Antibody Fv Design Against an Actinomycete PqqD Family Protein

The site on this PqqD family protein from Actinomycetes posed a problem of mixed chemistry: across its strands and loops, arginines and other polar residues lay close beside hydrophobic ones. The structures and outcomes described here were all computed, and none was measured.

Target sequence: MMLDWSAVRSRYEDQPTVRPLAGGSTLRVVLVDDEKVCLRQRLWQDCVTRDQLETALTLLREGGGCSAVEFAERLRRYYAGGPDVQTDCSRIPNLSAIVLQDLGYLPAR

Starting Fv: VH: QVQLQQWGAGLLKPSETLSLTCGVYGELLSVDTWSWVRQPPGKRLEWIGEIDLDGNTLYHPSLKSRVTISLDMSKNQFSLNLTSVTAADTAVYFCARVDEDLYYSMDPWGQGTLVTVSS VL: DIQMTQSPSFVSASVGDRVTITCRASQGYKYLIAWYQQKPGKAPKLVIYAAKKLQSGVPSRFSGSGSGTEFTLTISSLQPEDFATYYCQHSFNGRSFGQGTKLEIK

The predicted pose of the binder on its target:
Amino acid sequence: MMLDWSAVRSRYEDQPTVRPLAGGSTLRVVLVDDEKVCLRQRLWQDCVTRDQLETALTLLREGGGCSAVEFAERLRRYYAGGPDVQTDCSRIPNLSAIVLQDLGYLPAR
Amino acid sequence: QVQLQQWGAGLLKPSETLSLTCGVYGELLSVDTWSWVRQPPGKRLEWIGEIDLDGNTLYHPSLKSRVTISLDMSKNQFSLNLTSVTAADTAVYFCARVDEDLYYSMDPWGQGTLVTVSS
Amino acid sequence: DIQMTQSPSFVSASVGDRVTITCRASQGYKYLIAWYQQKPGKAPKLVIYAAKKLQSGVPSRFSGSGSGTEFTLTISSLQPEDFATYYCQHSFNGRSFGQGTKLEIK
């Protein structure tokens, strides 16, 4: 099942705030286009692509329900290619989980 | 209401260090992000950089090697240091608050400080 | 780097006129566009944020619009106090300002 990207664009066109995975500052959607969603928290901003979100959604369905934090850890292992969780040099697992949580595919907690 | 007031030396010789301070009133530094912008006489506004509550900084690439922005939480102030100045650094310097609720736009601004680099 | 190109550089208009100022971004990171008004000897003042949202305390004759890479600031009925230089700004991965538009009231 693929994401309904027109619905994603519609939800994010007004640049809403979204919840982080755990305490801390709220994130804001700063860009959505046909290929990606970009989020900002304080000084940093980074993007997660449509393809990365669809990969994340496929992995989520494969593994069943879990918390957004648990899912981010599962994504991190997937990208690392093994059981070891690397230090977080990439925001993609966390951003993927944040977006899927906001879209309603994961519990808000 | 949040207000910014700035001070520092306005006349420098080449190779000296520009040092400006911005005092923040009506809000703690830890609430927002804080920025410096300059405007050479008769020219456009030029962003210098900004700093968040954790001390993380982002600087304009052309100034990154010479610029330092710092927080002083005890005084509720933030500062700009720009080393090795030349005549090209002559400008009015402004501090400003970066407001997340205003989609990272800048409001309010300090009153401005003219810094002149003489020969 | 996103570059901002503003046009026109100069506008001469009469009280009551509608004035439109255009800003073009070099890349598609358009949603963090702001407009500032600057009067001589003063700090800039925020007028429009998020391309189209009016800042508190700014008269409703000011409006912003745009999508893609092209954005506009419109003053629907120009007043004497509106003479100033206007700057657009993006704030994605740093900040860049347009070169400014000087608005003179005839």

Numbering runs sequentially along each chain. Each round was compared with the baseline, the best design up to that point.

Round 1 combined heavy-chain Y103I and light-chain F92W. The tyrosine had packed against target Q15 and R28 and hydrogen-bonded to R28, while the phenylalanine had touched target V30, C38 and Q45. Predicted binding was improved, and both edits entered the baseline. I103 contacted target Q15 and V30, and W92 lay against target Q45, D46 and C47. Heavy-chain E100 and D101 gained salt bridges to target R28, possibly because the smaller isoleucine made room, although neither edit could be credited alone.

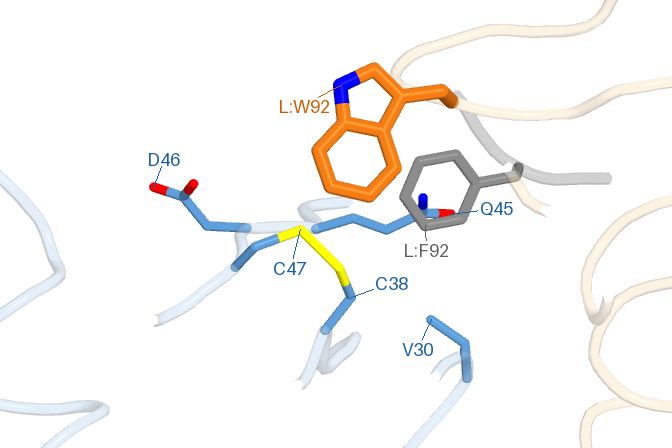
Light-chain F92W near target V30, C38 and Q45 to C47, with the old side chain gray, the new one orange and target residues blue. The close-ups each come from a single predicted structure, whose polar contacts are dashed; the description keeps to bonds found in a majority of the models.

Round 2 paired heavy-chain T33V and E100D. The threonine had grazed target L43, and the glutamate had packed and salt-bridged with target R28. The variant ranked lower. V33 contacted target R42 and L43, while D100 kept the salt bridge but exchanged packing for a backbone hydrogen bond. The shorter acid may have fitted R28 less well.

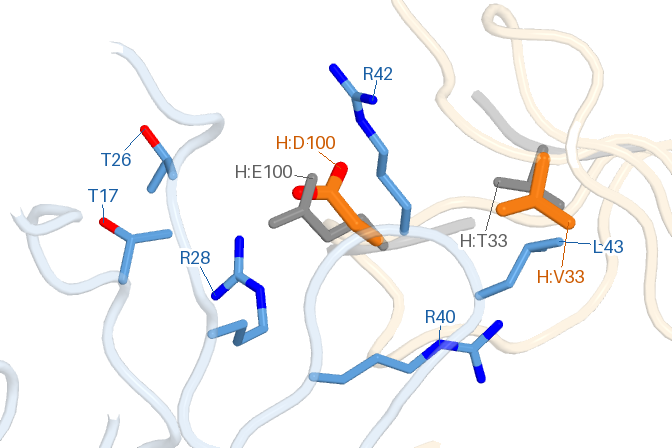
Heavy-chain E100D and T33V with target R28, R40, R42 and L43.

Round 3 introduced light-chain L32R, where leucine had rested against target V30. Predicted affinity decreased sharply, and no reliable pose emerged. A long, positive side chain was probably ill suited to a hydrophobic contact on an arginine-rich face.

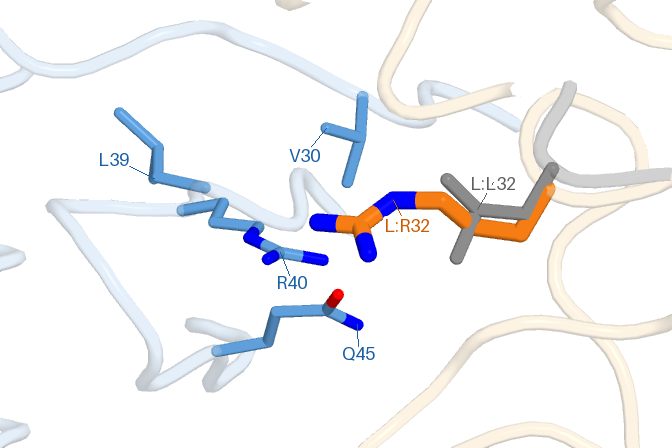
Light-chain L32R, laid onto the earlier pose, near target V30, R40 and Q45.

In round 4, light-chain K53N and W92K replaced a lysine hydrogen-bonded to target Q15 and the tryptophan lying on target Q45 to C47. The pair was predicted to be severely damaging. The complex could not be modelled with confidence, and losing either the broad ring or the hydrogen bond might have been responsible.

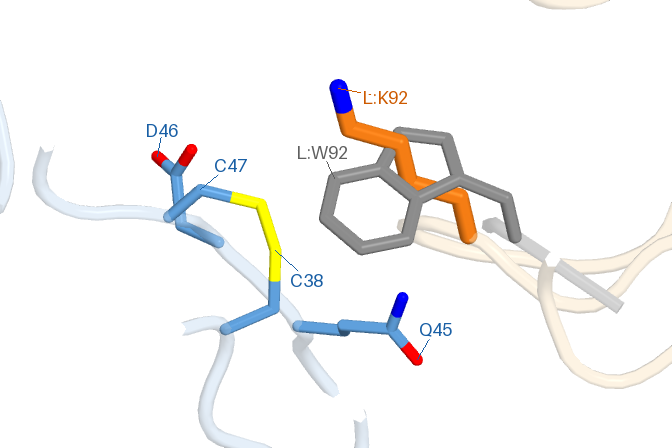
Light-chain W92K with target C38, Q45, D46 and C47.

Round 5 tested light-chain L32Y at the leucine touching target V30. The predicted effect was strongly negative. Y32 still contacted V30 and added a hydrogen bond to target Q45, but heavy-chain D54 lost its salt bridge to target R42. Like arginine, tyrosine may have been too large or polar here.

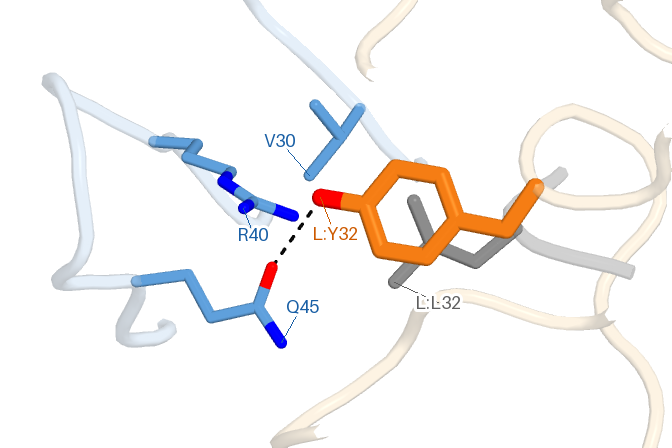
Light-chain L32Y with target V30, R40 and Q45.

Round 6 joined heavy-chain E100I, at the acid paired with target R28, to light-chain Y31L, at a tyrosine that brushed target L31. Predicted binding was reduced. I100 made only a backbone hydrogen bond to R28, and the new leucine had no consistent target contact. The missing salt bridge was a plausible cause.

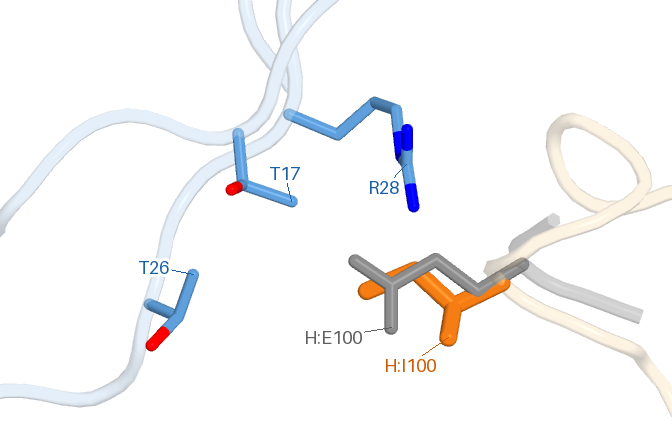
Heavy-chain E100I with target T17, T26 and R28.

In round 7, heavy-chain I103P replaced the isoleucine contacting target Q15 and V30. The design ranked far lower and yielded no dependable pose. Proline restricts the backbone and may have distorted CDR-H3, the loop that also carried the acids facing target R28.

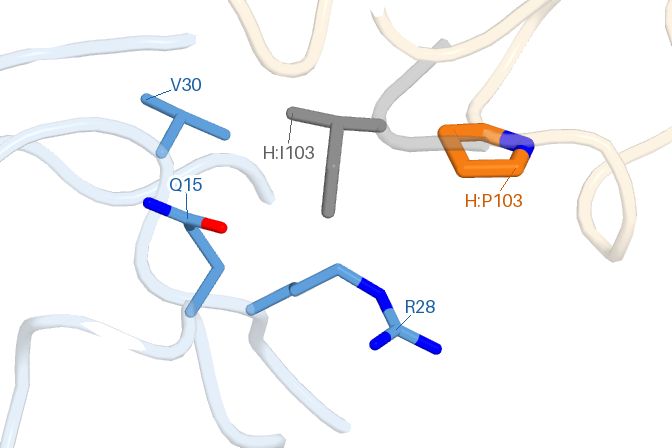
Heavy-chain I103P with target Q15, R28 and V30.

Round 8 combined heavy-chain E100D and I103Y, altering the partner of target R28 and the residue touching target Q15 and V30. Predicted affinity decreased. Y103 packed against Q15 and R28 and hydrogen-bonded to the backbone of target D14, but left V30. D100 held R28 only through a backbone hydrogen bond, and light-chain K53 lost its bond to Q15. The tyrosine may have competed with the acid for R28.

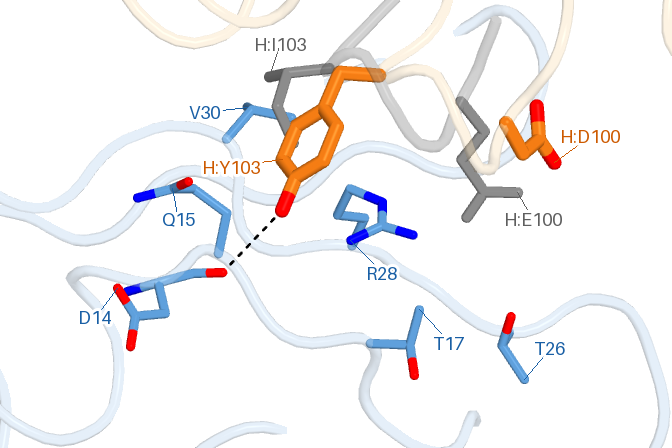
Heavy-chain I103Y and E100D with target D14, Q15, R28 and V30.

Round 9 made heavy-chain D52G, where aspartate had packed against target R42 and L43. The edit was predicted to be damaging. Glycine retained only a marginal contact with L43, suggesting that this target loop needed a side chain to rest against.

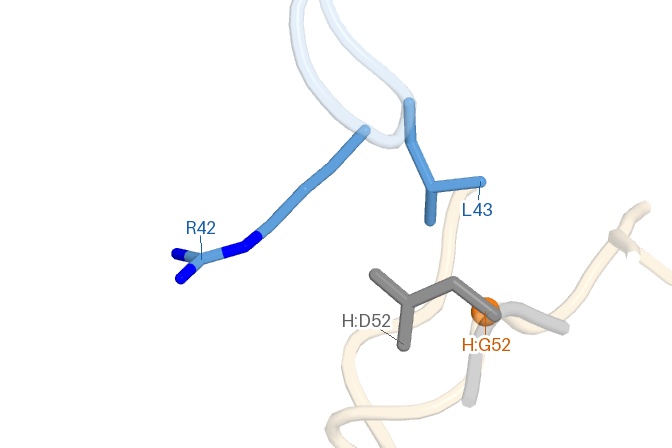
Heavy-chain D52G with target R42 and L43.

Round 10 tested heavy-chain N56I and light-chain N93Q, whose asparagines had lightly touched target L43 and Q45, respectively. The predicted effect was negative. I56 packed against L43, Q93 remained peripheral, and heavy-chain E100 exchanged its packing on target R28 for a backbone hydrogen bond. These contacts offered no clear explanation.

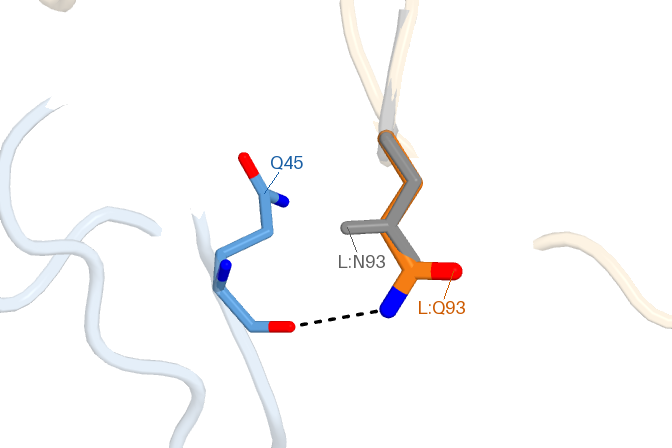
Light-chain N93Q with target Q45.

In round 11, heavy-chain E100W replaced the glutamate salt-bridged to target R28. Predicted binding was greatly reduced. Tryptophan spread over target T17, T26 and R28 without the charge pairing, while heavy-chain I103 lost target V30 and light-chain K53 lost target Q15. Bulk apparently disturbed other contacts and was no substitute for a well-placed acid.

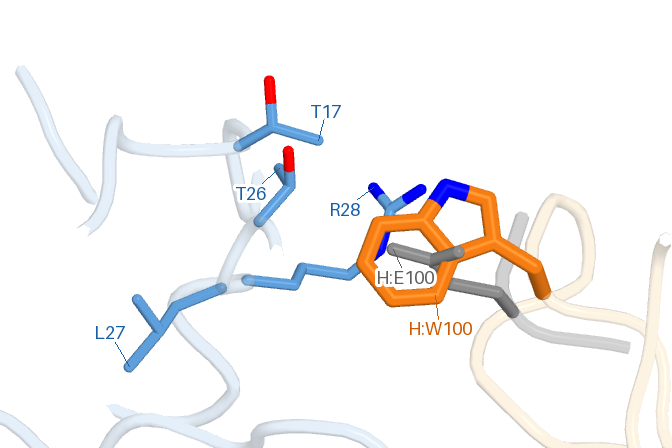
Heavy-chain E100W with target T17, T26, L27 and R28.

Round 12 paired heavy-chain L53P and I103W. The leucine had touched target R42, and the isoleucine target Q15 and V30. This design ranked lower. P53 kept R42, and W103 packed against target Q15 and R28 and hydrogen-bonded to Q15. However, heavy-chain E100 lost its salt bridge, and neither W103 nor heavy-chain Y104 contacted V30. As in round 8, an aromatic ring at 103 may have displaced the acid from R28.

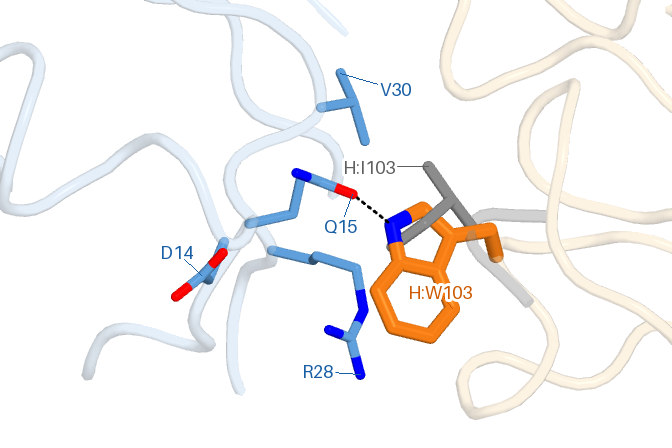
Heavy-chain I103W with target D14, Q15, R28 and V30.

Round 13 made light-chain Y29L and Y31H, at tyrosines that had only skimmed target L31. Predicted affinity decreased steeply, with no trustworthy pose. Such slight contacts did not account for the result, although the tyrosines may have supported the shape of CDR-L1.

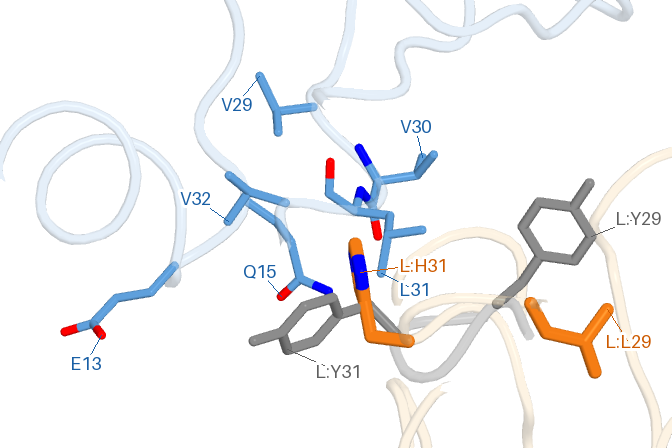
Light-chain Y31H and Y29L, laid onto the earlier pose, near target Q15, V30 and L31.

Round 14 introduced heavy-chain Y104F, where tyrosine had packed against target R28, V30 and R40. The edit was predicted to be advantageous and was carried into the baseline. Phenylalanine touched the same residues. Removing the hydroxyl may have spared the cost of burying a polar group while preserving the ring against the valine and arginines.

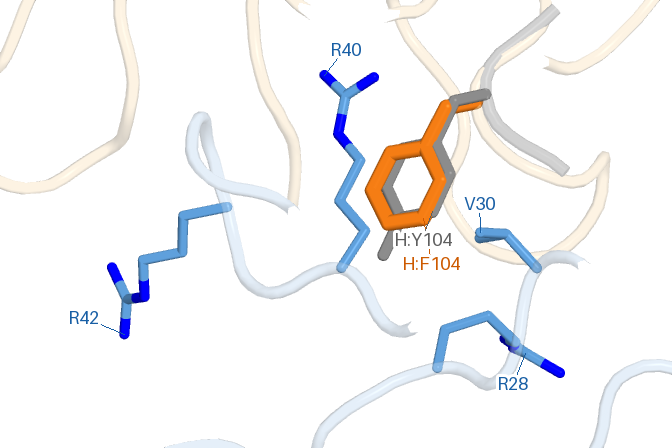
Heavy-chain Y104F with target R28, V30, R40 and R42.

Round 15 combined light-chain Y31R and N93G. The tyrosine had no persistent target contact in the new baseline, and the asparagine grazed target Q45. The variant ranked much lower. R31 and G93 only brushed target L31 and Q45, respectively, and light-chain K53 lost a hydrogen bond to the backbone of target D14. Added positive charge or loop flexibility may have contributed.

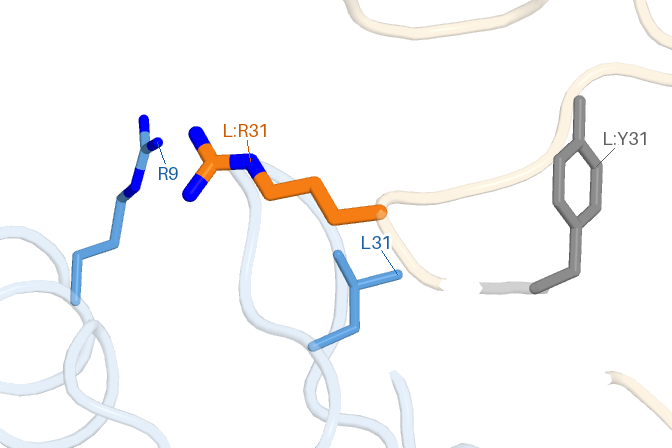
Light-chain Y31R near target R9 and L31, with the old binder laid onto the new pose.

Round 16 tested heavy-chain F104D and light-chain W92F. The phenylalanine had contacted target R28, V30 and R40, and the tryptophan target C38 and Q45 to C47. The predicted effect was strongly negative, and no credible pose was obtained. Because the starting design had docked with F92, replacing the ring at 104 with a small charged group was the likelier cause, though it was not isolated.

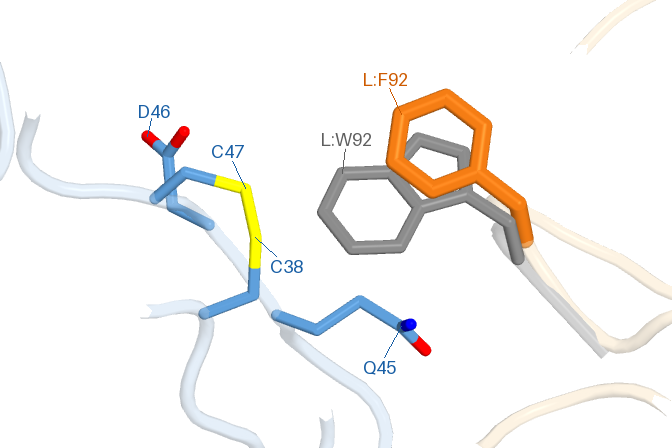
Light-chain W92F, laid onto the earlier pose, with target C38, Q45, D46 and C47.

The best design came from round 14 and carried heavy-chain Y103I and Y104F with light-chain F92W. It ranked far higher than the start, with moderate confidence in its predicted interface.

Final Fv: VH: QVQLQQWGAGLLKPSETLSLTCGVYGELLSVDTWSWVRQPPGKRLEWIGEIDLDGNTLYHPSLKSRVTISLDMSKNQFSLNLTSVTAADTAVYFCARVDEDLIFSMDPWGQGTLVTVSS VL: DIQMTQSPSFVSASVGDRVTITCRASQGYKYLIAWYQQKPGKAPKLVIYAAKKLQSGVPSRFSGSGSGTEFTLTISSLQPEDFATYYCQHSWNGRSFGQGTKLEIK

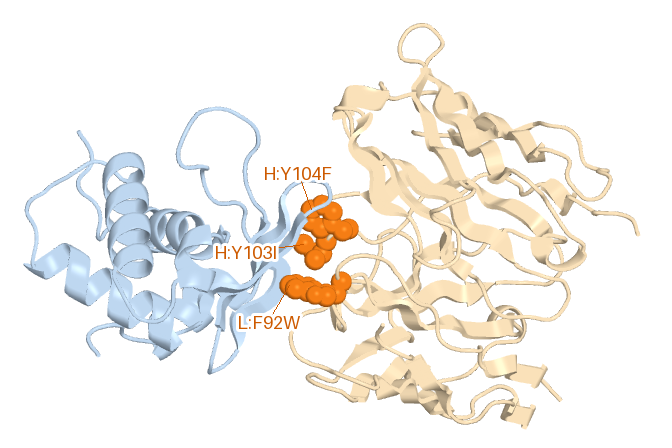
The final complex, with the target pale blue, the binder pale orange and side chains differing from the start as orange spheres.

Overall, the predictions favored acids facing the target's arginines, with hydrophobic packing between them. Heavy-chain E100 and D101 paired with target R28, E50 with target R40 and D54 with target R42; of these only E100 was varied, and every variant lacking it ranked lower. Around target V30, the preferred side chains were phenylalanine at heavy-chain 104, leucine at light-chain 32 and, in combined edits, isoleucine rather than an aromatic at heavy-chain 103. The best design also placed light-chain W92 over target C38 and Q45 to C47, light-chain K53 against target D14 and Q15, and heavy-chain D52 against target R42 and L43. The predictions argued against bulk at heavy-chain 100, proline at heavy-chain 103, glycine at heavy-chain 52, large polar residues at light-chain 32, and treating lightly contacting light-chain loop residues as free to change.